Student: The target is a TnsA endonuclease N-terminal domain-containing protein from Burkholderiaceae.

Target sequence: MHLRLLRGRPILKWPIVLPPHDPQGISSAGEFRCWKKACASKLGIAGAYFSRKAGGRTWCHSHLEEKLLRFFDMCPFVVEIRTQYPSLDFEKFERYLMSGKRLPRSSIMTIDFMLTLQIPGCPFRVYHAVSGKPAALLDEPDVESRHMREARDNSTWGCSHEIMTEFDVTPVEHINHRRLLSYMLHTINIEDYVLPAAELARALLATTAKGTLNRVLTMVGKRHGWEQRTAYKIFGIAHFLGYLRWNHFYEVHRDKPMMLLK

Starting nanobody, numbered sequentially: EVQLVESGGGLVQAGGSLRLSCAASGFTSLPPYMDWYRQAPGKQRVVVASIRIDGRAIYSNSVKGRFTISRDNAKNTVYLQMNSLKPEDTAVYYCAATTLLTERPDYEIYWGQGTQVTVSS

Predicted structure:
């Protein structure tokens, strides 16, 4: 499965209702806590980030992981994000088991992302693991071997697996995700804006108005009694929920055209 | 609370058969592995067979071809069909289940109380 090739126009139903655990018995995002040692790489790259789909603060170990996290937050197919998901090497576990030995704790690995997806037309939610790798490293034997093992092990419980690289999120798309998320950053209750987001989306897709994003958004917002700041917040939430889709060949910028997909 | 309850042990003559069952309760999901171990008097507990959630089974050399492990994921139950039993198969048989932890890089193995199998000559 490739997340970016999924078809349809999902609308994210907020708040997300999750089962307490996944099929492997690992807690859902609200209770899930990434292992602290996996988050210890603080020198220059690793950091904590807020993600509503991760249930709050979560950790990324690289710039690529940050880009992917923000893409997943803005992806309406994604309903849950867990970072640094624990992974048991089944073949190695079996060897230790049959030798009468316990697999060392140091052999437990993590996968960068475990996603839960809601796919239109699918009656149940799907689990999808994602590993972020720089494209230049994909040919290395250890990287290839680890990917094949993780994909095989995840398939045993119906989980798909994908490698994503820096080519899966362009610099413009990353800027756009950051900007759209920033518009909604201080929103306490997304639920209060679900209906406003749907109405803003309908109005923006129906309008023939020309001009900058700021001019069009401010004008449409005034018709609904919204201050400019509120209109931007609702605009961010409309993208987050999937009521709007942006053409990511173009920058989201107040002084540039509105570039929505129909 | 997690519980594993074995049943089906007993006394049998050499060459006979027994079928062990282990019902798992208190798990919110299917364990990746469910196993049978055995412990003979004065010896260490050793694995006999292991079955993965997708049905892949592996066996110790001492029981290959005589024992068959299976699992019913709908009932969260694992079975051990023991055929061509020998006196050296006499042991307490334990069911086990493996789960991953999220709070630290580890896994837990949950154990049943065991069921006695005695194979007489």
């Amino acid at each position: 499965m490739h997340l970016r090739l999924l078809r349809g126009r999902p609308i994210l139903k907020w708040p997300i209702v999750l089962p307490p655990h996944d099929p492997q018995g690992i807690s859902s995002a609200g209770e899930f806590r990434c292992w602290k040692k996996a988050c210890a790489s603080k020198l220059g790259i690793a950091g904590a980030y807020f993600s509503r789909k991760a249930g709050g603060r979560t950790w990324c170990h690289s710039h690529l992981e940050e880009k992917l996290l923000r893409f997943f937050d803005m992806c309406p197919f994604v309903v849950e994000i867990r970072t640094q998901y624990p992974s048991l090497d089944f073949e190695k576990f079996e060897r230790y088991l049959m030798s009468g030995k316990r697999l060392p704790r140091s052999s437990i690995m993590t996968i960068d992302f475990m996603l839960t997806l809601q796919i239109p037309g699918c009656p149940f939610r799907v689990y999808h693991a994602v590993s972020g790798k720089p494209a230049a490293l994909l040919d290395e034997p250890d990287v290839e071997s680890r990917h094949m093992r993780e994909a095989r092990d995840n398939s045993t419980w119906g989980c798909s697996h994908e490698i994503m690289t820096e080519f899966d999120v362009t610099p413009v798309e990353h800027i756009n995700h950051r900007r759209l998320l920033s518009y909604m950053l201080h929103t306490i209750n997304i639920e209060d804006y679900v209906l406003p987001a749907a109405e803003l989306a309908r109005a923006l897709l129906a309008t023939t108005a020309k001009g900058t994003l700021n001019r069009v958004l401010t004008m449409v917002g005034k018709r609904h009694g919204w201050e400019q700041r509120t209109a931007y917040k609702i605009f961010g939430i409309a993208h987050f929920l999937g009521y709007l889709r942006w053409n990511h060949f173009y920058e989201v910028h107040r002084d540039k055209p509105m570039m929505l997909l129909k | 609370e997690v519980q594993l309850v074995e049943s089906g042990g007993g006394l049998v003559q050499a060459g006979g058969s027994l079928r062990l069952s282990c019902a798992a309760s208190g798990f919110t999901s299917l364990p990746p592995y469910m196993d049978w171990y055995r412990q003979a008097p004065g010896k260490q507990r050793v694995v006999v067979a292991s079955i993965r959630i997708d049905g892949r089974a592996i066996y110790s050399n001492s029981v290959k071809g005589r024992f068959t492990i299976s699992r019913d994921n709908a009932k969260n139950t694992v079975y051990l069909q023991m055929n061509s039993l020998k006196p050296e198969d006499t042991a307490v048989y334990y069911c086990a289940a493996t789960t991953l932890l999220t709070e630290r890089p580890d896994y837990e193995i949950y154990w049943g109380q065991g069921t006695q199998v005695t194979v007489s000559s």

Tutor: Every structure and binding effect here is a prediction, and none is measured.

Student: Does the binder bind the target better with R56→K/T102→V?

Tutor: No, predicted binding is about the same. In CDR2, lysine keeps the positive charge and the salt bridge to target E94. In CDR3, valine loses threonine's packing against target I26 and F32, at no evident net cost. The starting design stays.

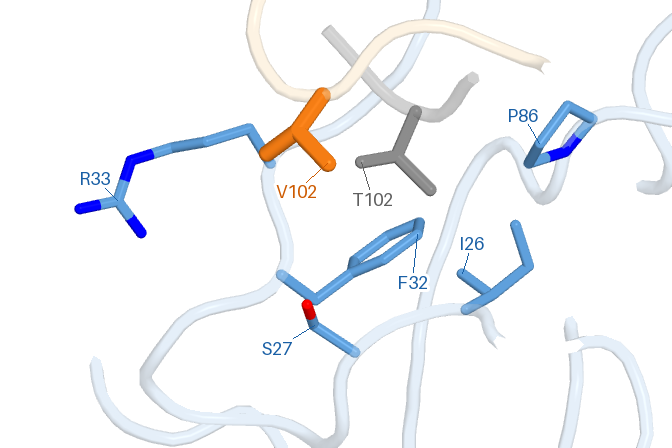
T102→V, with the old side chain gray, the new one orange, and target residues including I26 and F32 blue. The close-ups each come from a single predicted structure, whose polar contacts are dashed; a bond that most other predictions lack is treated as absent in the text.

Student: Should T28→I/L100→I be avoided?

Tutor: Not necessarily; the pair is predicted to be neutral, and is not kept. Lacking a hydroxyl, binder I28 loses the hydrogen bond to target H21 and only grazes it. Binder I100 keeps leucine's contact with target L88 and adds P86.

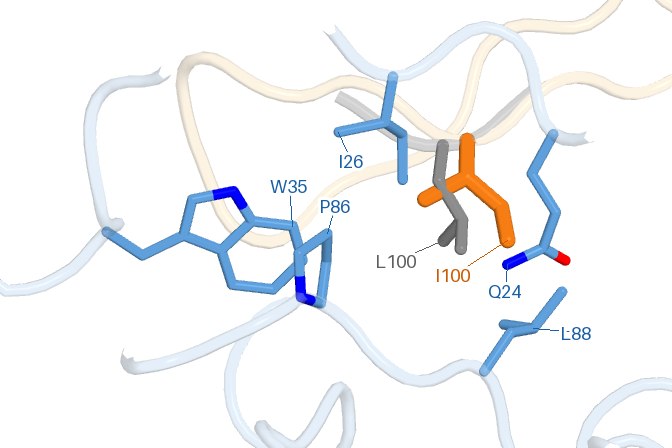
L100→I beside target I26, P86 and L88.

Student: Does Y33→H/P105→G improve complementarity at the interface?

Tutor: No, modelled binding is essentially unchanged. Histidine retains tyrosine's contacts with target F93 and E94, including the hydrogen bond, but misses F90. Glycine gives up proline's packing against target W35 and I108. The contacts don't explain why these losses are tolerated. Neither swap is kept.

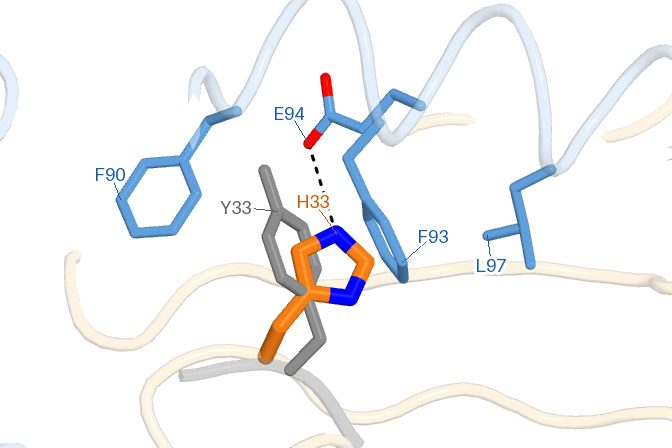
Y33→H among target F90, F93, E94 and L97.

Student: In short, what is the expected effect of L101→Y/D106→G?

Tutor: It is expected to diminish binding. Binder Y101 gains a backbone hydrogen bond to target W35, but glycine removes aspartate's salt bridges to target R102 and R105. Losing an acid beside two arginines is a plausible cause, though neither swap is isolated.

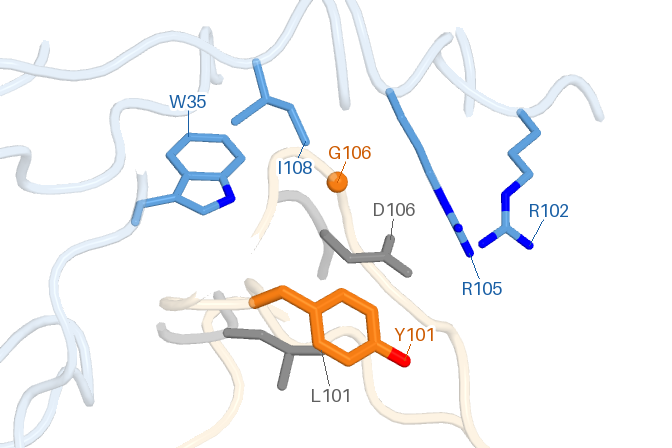
L101→Y/D106→G with target W35, R102, R105 and I108.

Student: Does the binder bind better with Y33→F alone?

Tutor: No, it is predicted to bind about as well. Phenylalanine cannot hydrogen-bond to target E94, but still rests against F90, F93 and E94, and adds L88. The hydroxyl therefore looks dispensable. The start remains the best design so far.

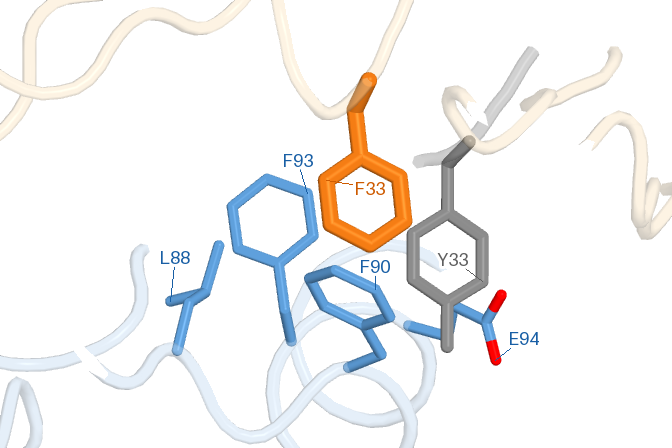
Y33→F among target L88, F90, F93 and E94.

Student: Should Y33→F/R52→L be avoided?

Tutor: Yes, predicted binding drops sharply, and no reliable bound arrangement emerges. Since Y33→F alone is neutral, R52→L is the likely cause. Binder R52 lies against target F90 and T156 and forms a salt bridge with E94; leucine has neither its reach nor its polar tip.

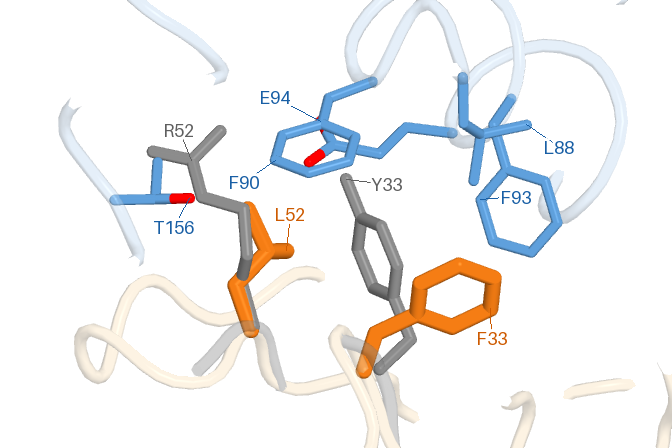
Y33→F/R52→L laid onto the earlier design's pose, near target F90, F93, E94 and T156.

Student: Does R52→S/Y59→I improve the fit to the target?

Tutor: No, computed binding is far worse, and the binder cannot be placed with confidence. Binder Y59 only brushes target M98 beforehand, so suspicion again falls on losing R52, whose contacts a small serine is unlikely to replace.

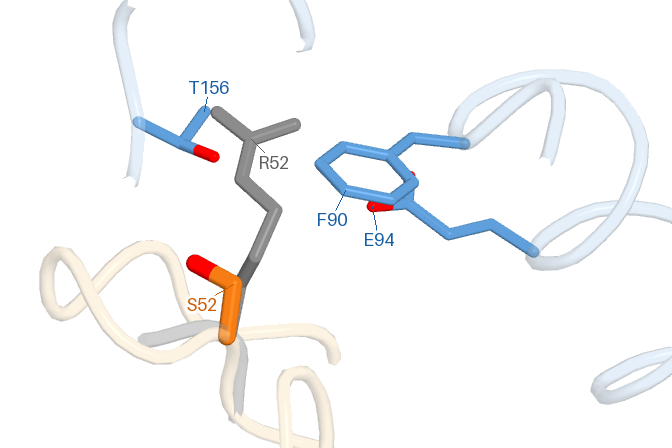
R52→S laid onto the earlier design's pose, near target F90, E94 and T156.

Student: What effect is expected from R104→H/P105→L?

Tutor: It is expected to enhance binding, making this the best design so far. Binder R104 hardly meets target W35, whereas H104 makes a backbone hydrogen bond to target R105. Leucine keeps proline's contacts with target W35 and I108 and adds P86 and T110, perhaps filling this largely nonpolar patch better. Nearby, binder T102 gains a hydrogen bond to the backbone of target R33. Both swaps carry forward, their contributions unresolved.

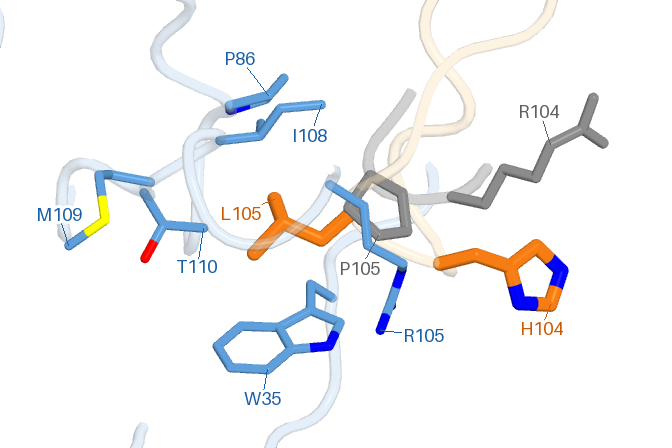
R104→H/P105→L with target W35, P86, R105, I108 and T110.

Student: Does that design bind better with R52→Q/T98→D?

Tutor: No, the prediction is far worse, with no dependable complex. Before the swaps, binder R52 rests on target F90 and binder T98 on target F93. Shortening the arginine could hurt, as could burying aspartate's charge against an aromatic ring.

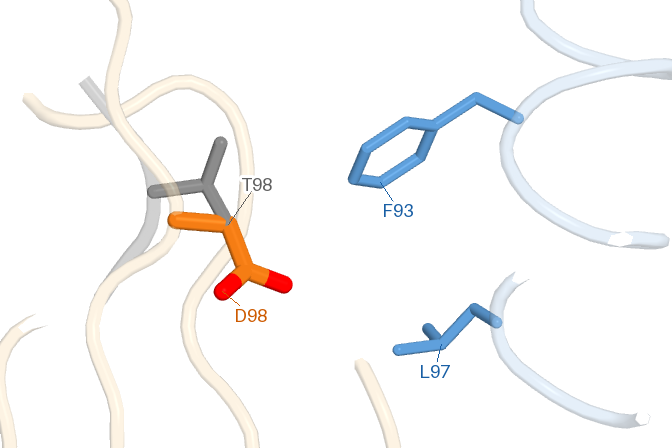
T98→D laid onto the earlier design's pose, beside target F93 and L97.

Student: Should I58→V/D106→S be avoided?

Tutor: Yes, modelled binding drops. The shorter valine keeps contact with target M98 but loses E94. Serine still touches target R105, but the salt bridges to R102 and R105 disappear, and neighbouring binder Y107 loses some contacts. This again suggests that the acid matters, without isolating it.

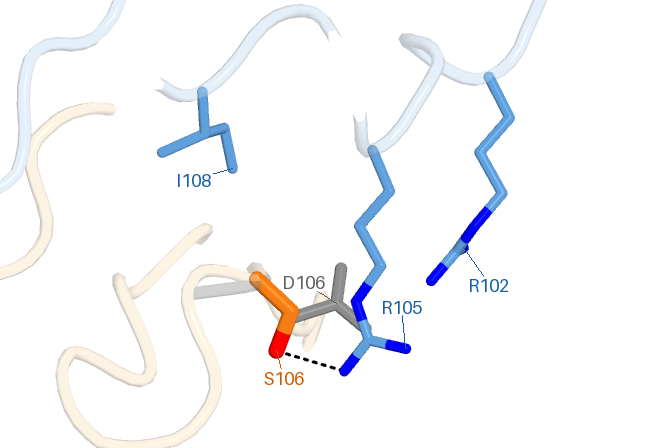
D106→S beside target R102, R105 and I108.

Student: Does R52→K/L100→T improve complementarity?

Tutor: No, predicted binding worsens greatly, and the binder's placement is uncertain. Lysine preserves charge but lacks arginine's flat end group, which may suit target F90. Threonine offers less nonpolar surface than binder L100, which now sits against target I26 and P86. Either swap could be responsible.

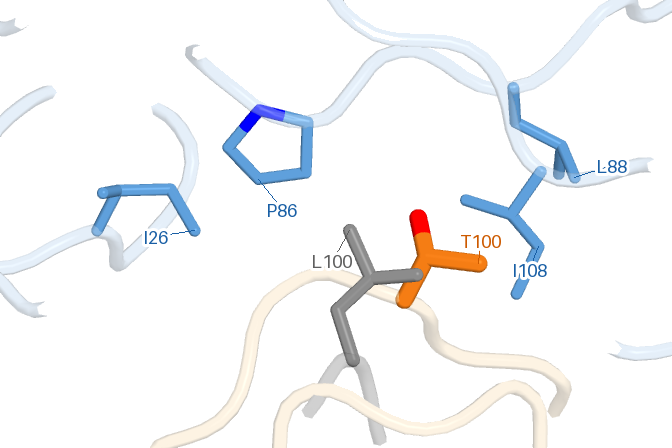
L100→T with target I26, P86, L88 and I108.

Student: Briefly, what should I expect from I58→H/T102→A?

Tutor: Expect much weaker binding. Histidine keeps isoleucine's contacts with target E94 and M98, even adding a hydrogen bond to E94. Alanine loses threonine's packing against target F32 and its hydrogen bond to the R33 backbone. Elsewhere, binder L30 lets go of target H21 and G25, and binder I53 of target Q24, so the disturbance seems to spread.

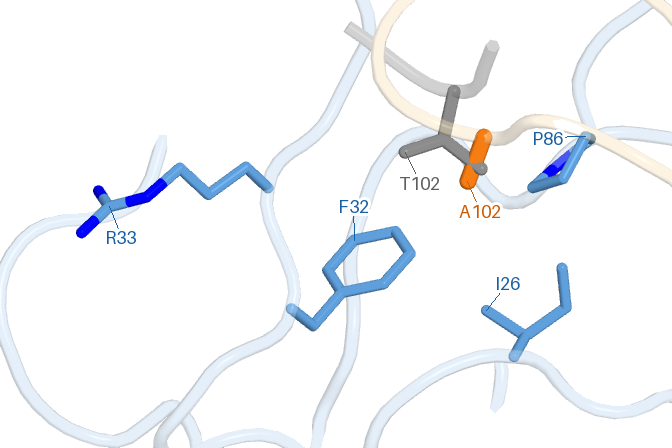
T102→A among target I26, F32, R33 and P86.

Student: Does the binder bind better with L30→D/Y107→L?

Tutor: No, it is predicted to bind far worse, with no trustworthy pose. Aspartate puts a charge where binder L30 lies against target H21. Binder Y107 nestles among target F93, R102, L103 and I108 and hydrogen-bonds to the L103 backbone, using a ring and hydroxyl that leucine lacks. Both losses may count.

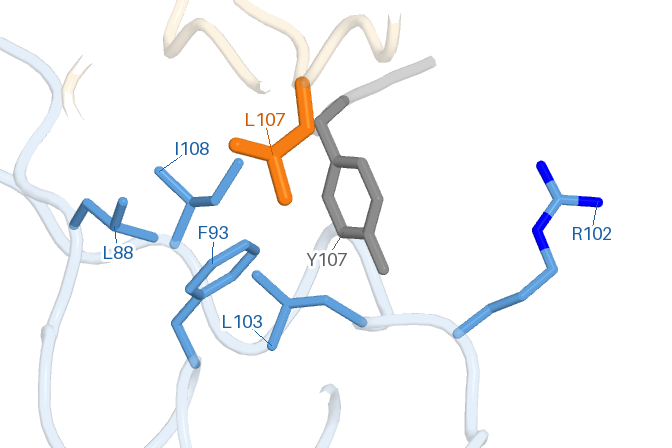
Y107→L among target F93, R102, L103 and I108.

Student: Should D35→Y/E103→F be avoided?

Tutor: Yes, computed binding falls steeply, leaving no convincing complex. Beforehand, binder D35 only skims target L97, while binder E103 lies against target R33, their backbones hydrogen-bonded. Both swaps replace an acid with a bulky ring, and these contacts don't reveal which does the harm.

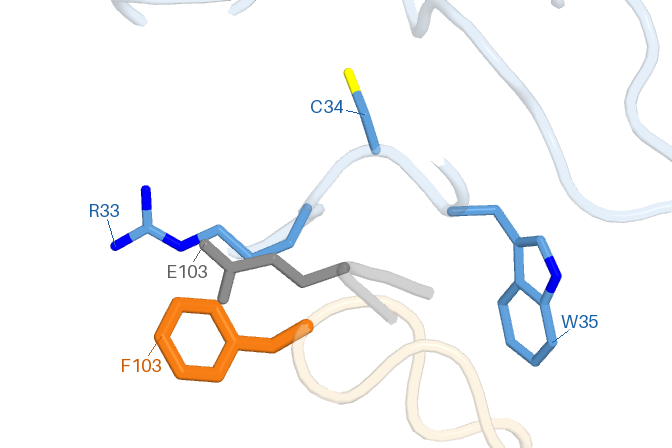
E103→F beside target R33, C34 and W35.

Student: Does P32→I improve the fit at the interface?

Tutor: Yes, predicted binding improves. In the best design so far, binder P32 has no lasting target contact. Isoleucine reaches target F90, and binder Y33 regains its own contact with that ring. A branched nonpolar side chain probably covers it better, and removing proline may also let CDR1 settle. This swap carries forward.

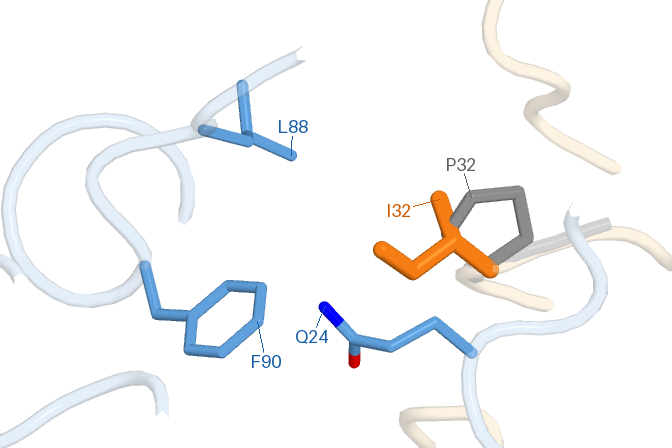
P32→I near target Q24, L88 and F90.

Student: What is the expected effect of S29→N/D35→E?

Tutor: It is expected to strengthen binding, and both swaps are kept. Binder S29 by now only grazes the target, whereas the longer asparagine rests against target I26 and hydrogen-bonds to both the side chain and backbone of S27. Binder E35 makes only glancing contact with target F93 and L97. The contacts point toward asparagine, but cannot separate the two swaps.

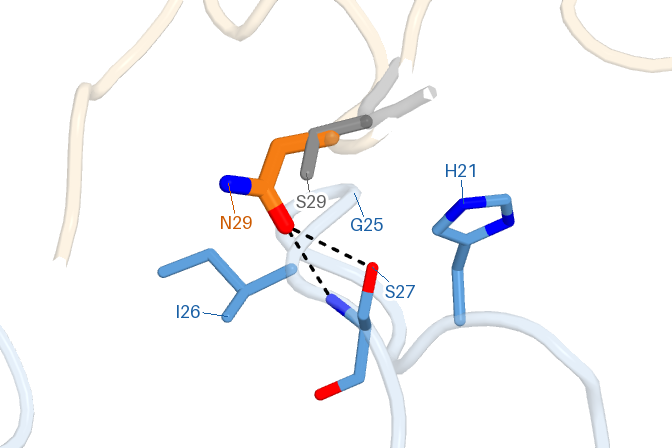
S29→N beside target H21, G25, I26 and S27.

Student: Does this design bind better with E103→F alone?

Tutor: No, modelled binding is about the same, so glutamate stays. Phenylalanine preserves the packing against target R33 and the backbone hydrogen bond, which needs no particular side chain. That implicates D35→Y in the earlier paired variant, although the surrounding design now differs.

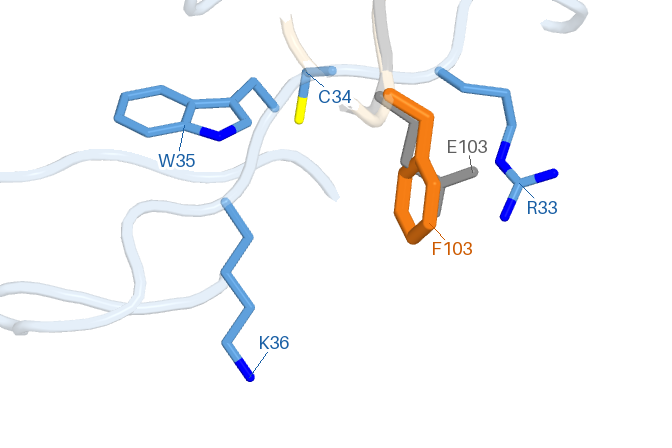
E103→F with target R33, C34, W35 and K36.

Student: Which design is best overall?

Tutor: The one carrying S29→N/P32→I/D35→E/R104→H/P105→L. It is predicted to bind far better than the start, with a confidently modelled interface.

Its sequence: EVQLVESGGGLVQAGGSLRLSCAASGFTNLPIYMEWYRQAPGKQRVVVASIRIDGRAIYSNSVKGRFTISRDNAKNTVYLQMNSLKPEDTAVYYCAATTLLTEHLDYEIYWGQGTQVTVSS

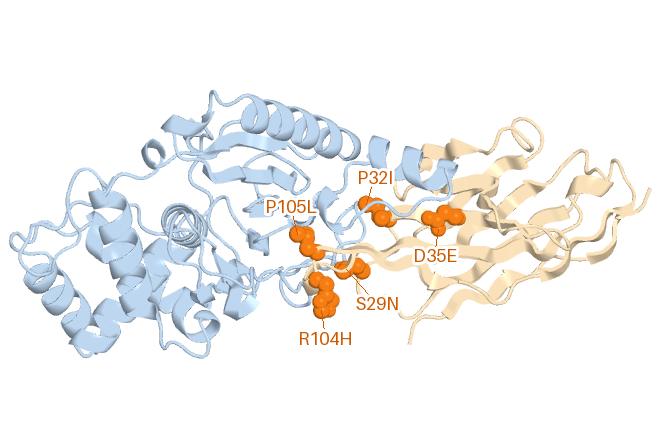
The final complex, with the target pale blue, the binder pale orange and the side chains that differ from the start as orange spheres.

Student: What does this target want from a binder?

Tutor: The predictions favor nonpolar cover for the target helix bearing F90, F93, L97 and M98. The binder supplies it through I32, an aromatic ring at 33, V47, I58 and T98, while arginine or lysine at 56 pairs with target E94. Arginine looks especially important at binder position 52, against target F90. Every variant replacing it fares far worse, though each carries a second swap.

In CDR3, they favor H104 together with L105, whose nonpolar side chain meets target W35, P86 and I108. They also favor an acid at binder position 106 beside target R102 and R105, and tyrosine at 107 for both packing and hydrogen bonding. Along the target loop from H21 to R33, the preferred design combines hydrogen bonds from binder N29 and T102 with packing from L30 and L100, while position 103 tolerates either glutamate or phenylalanine.

They argue against replacing binder R52 or removing the charge of D106. More tentatively, since the evidence comes from paired swaps, they disfavor acids at binder positions 30 and 98, a bulky ring at 35, leucine at 107 and the combination I58→H/T102→A.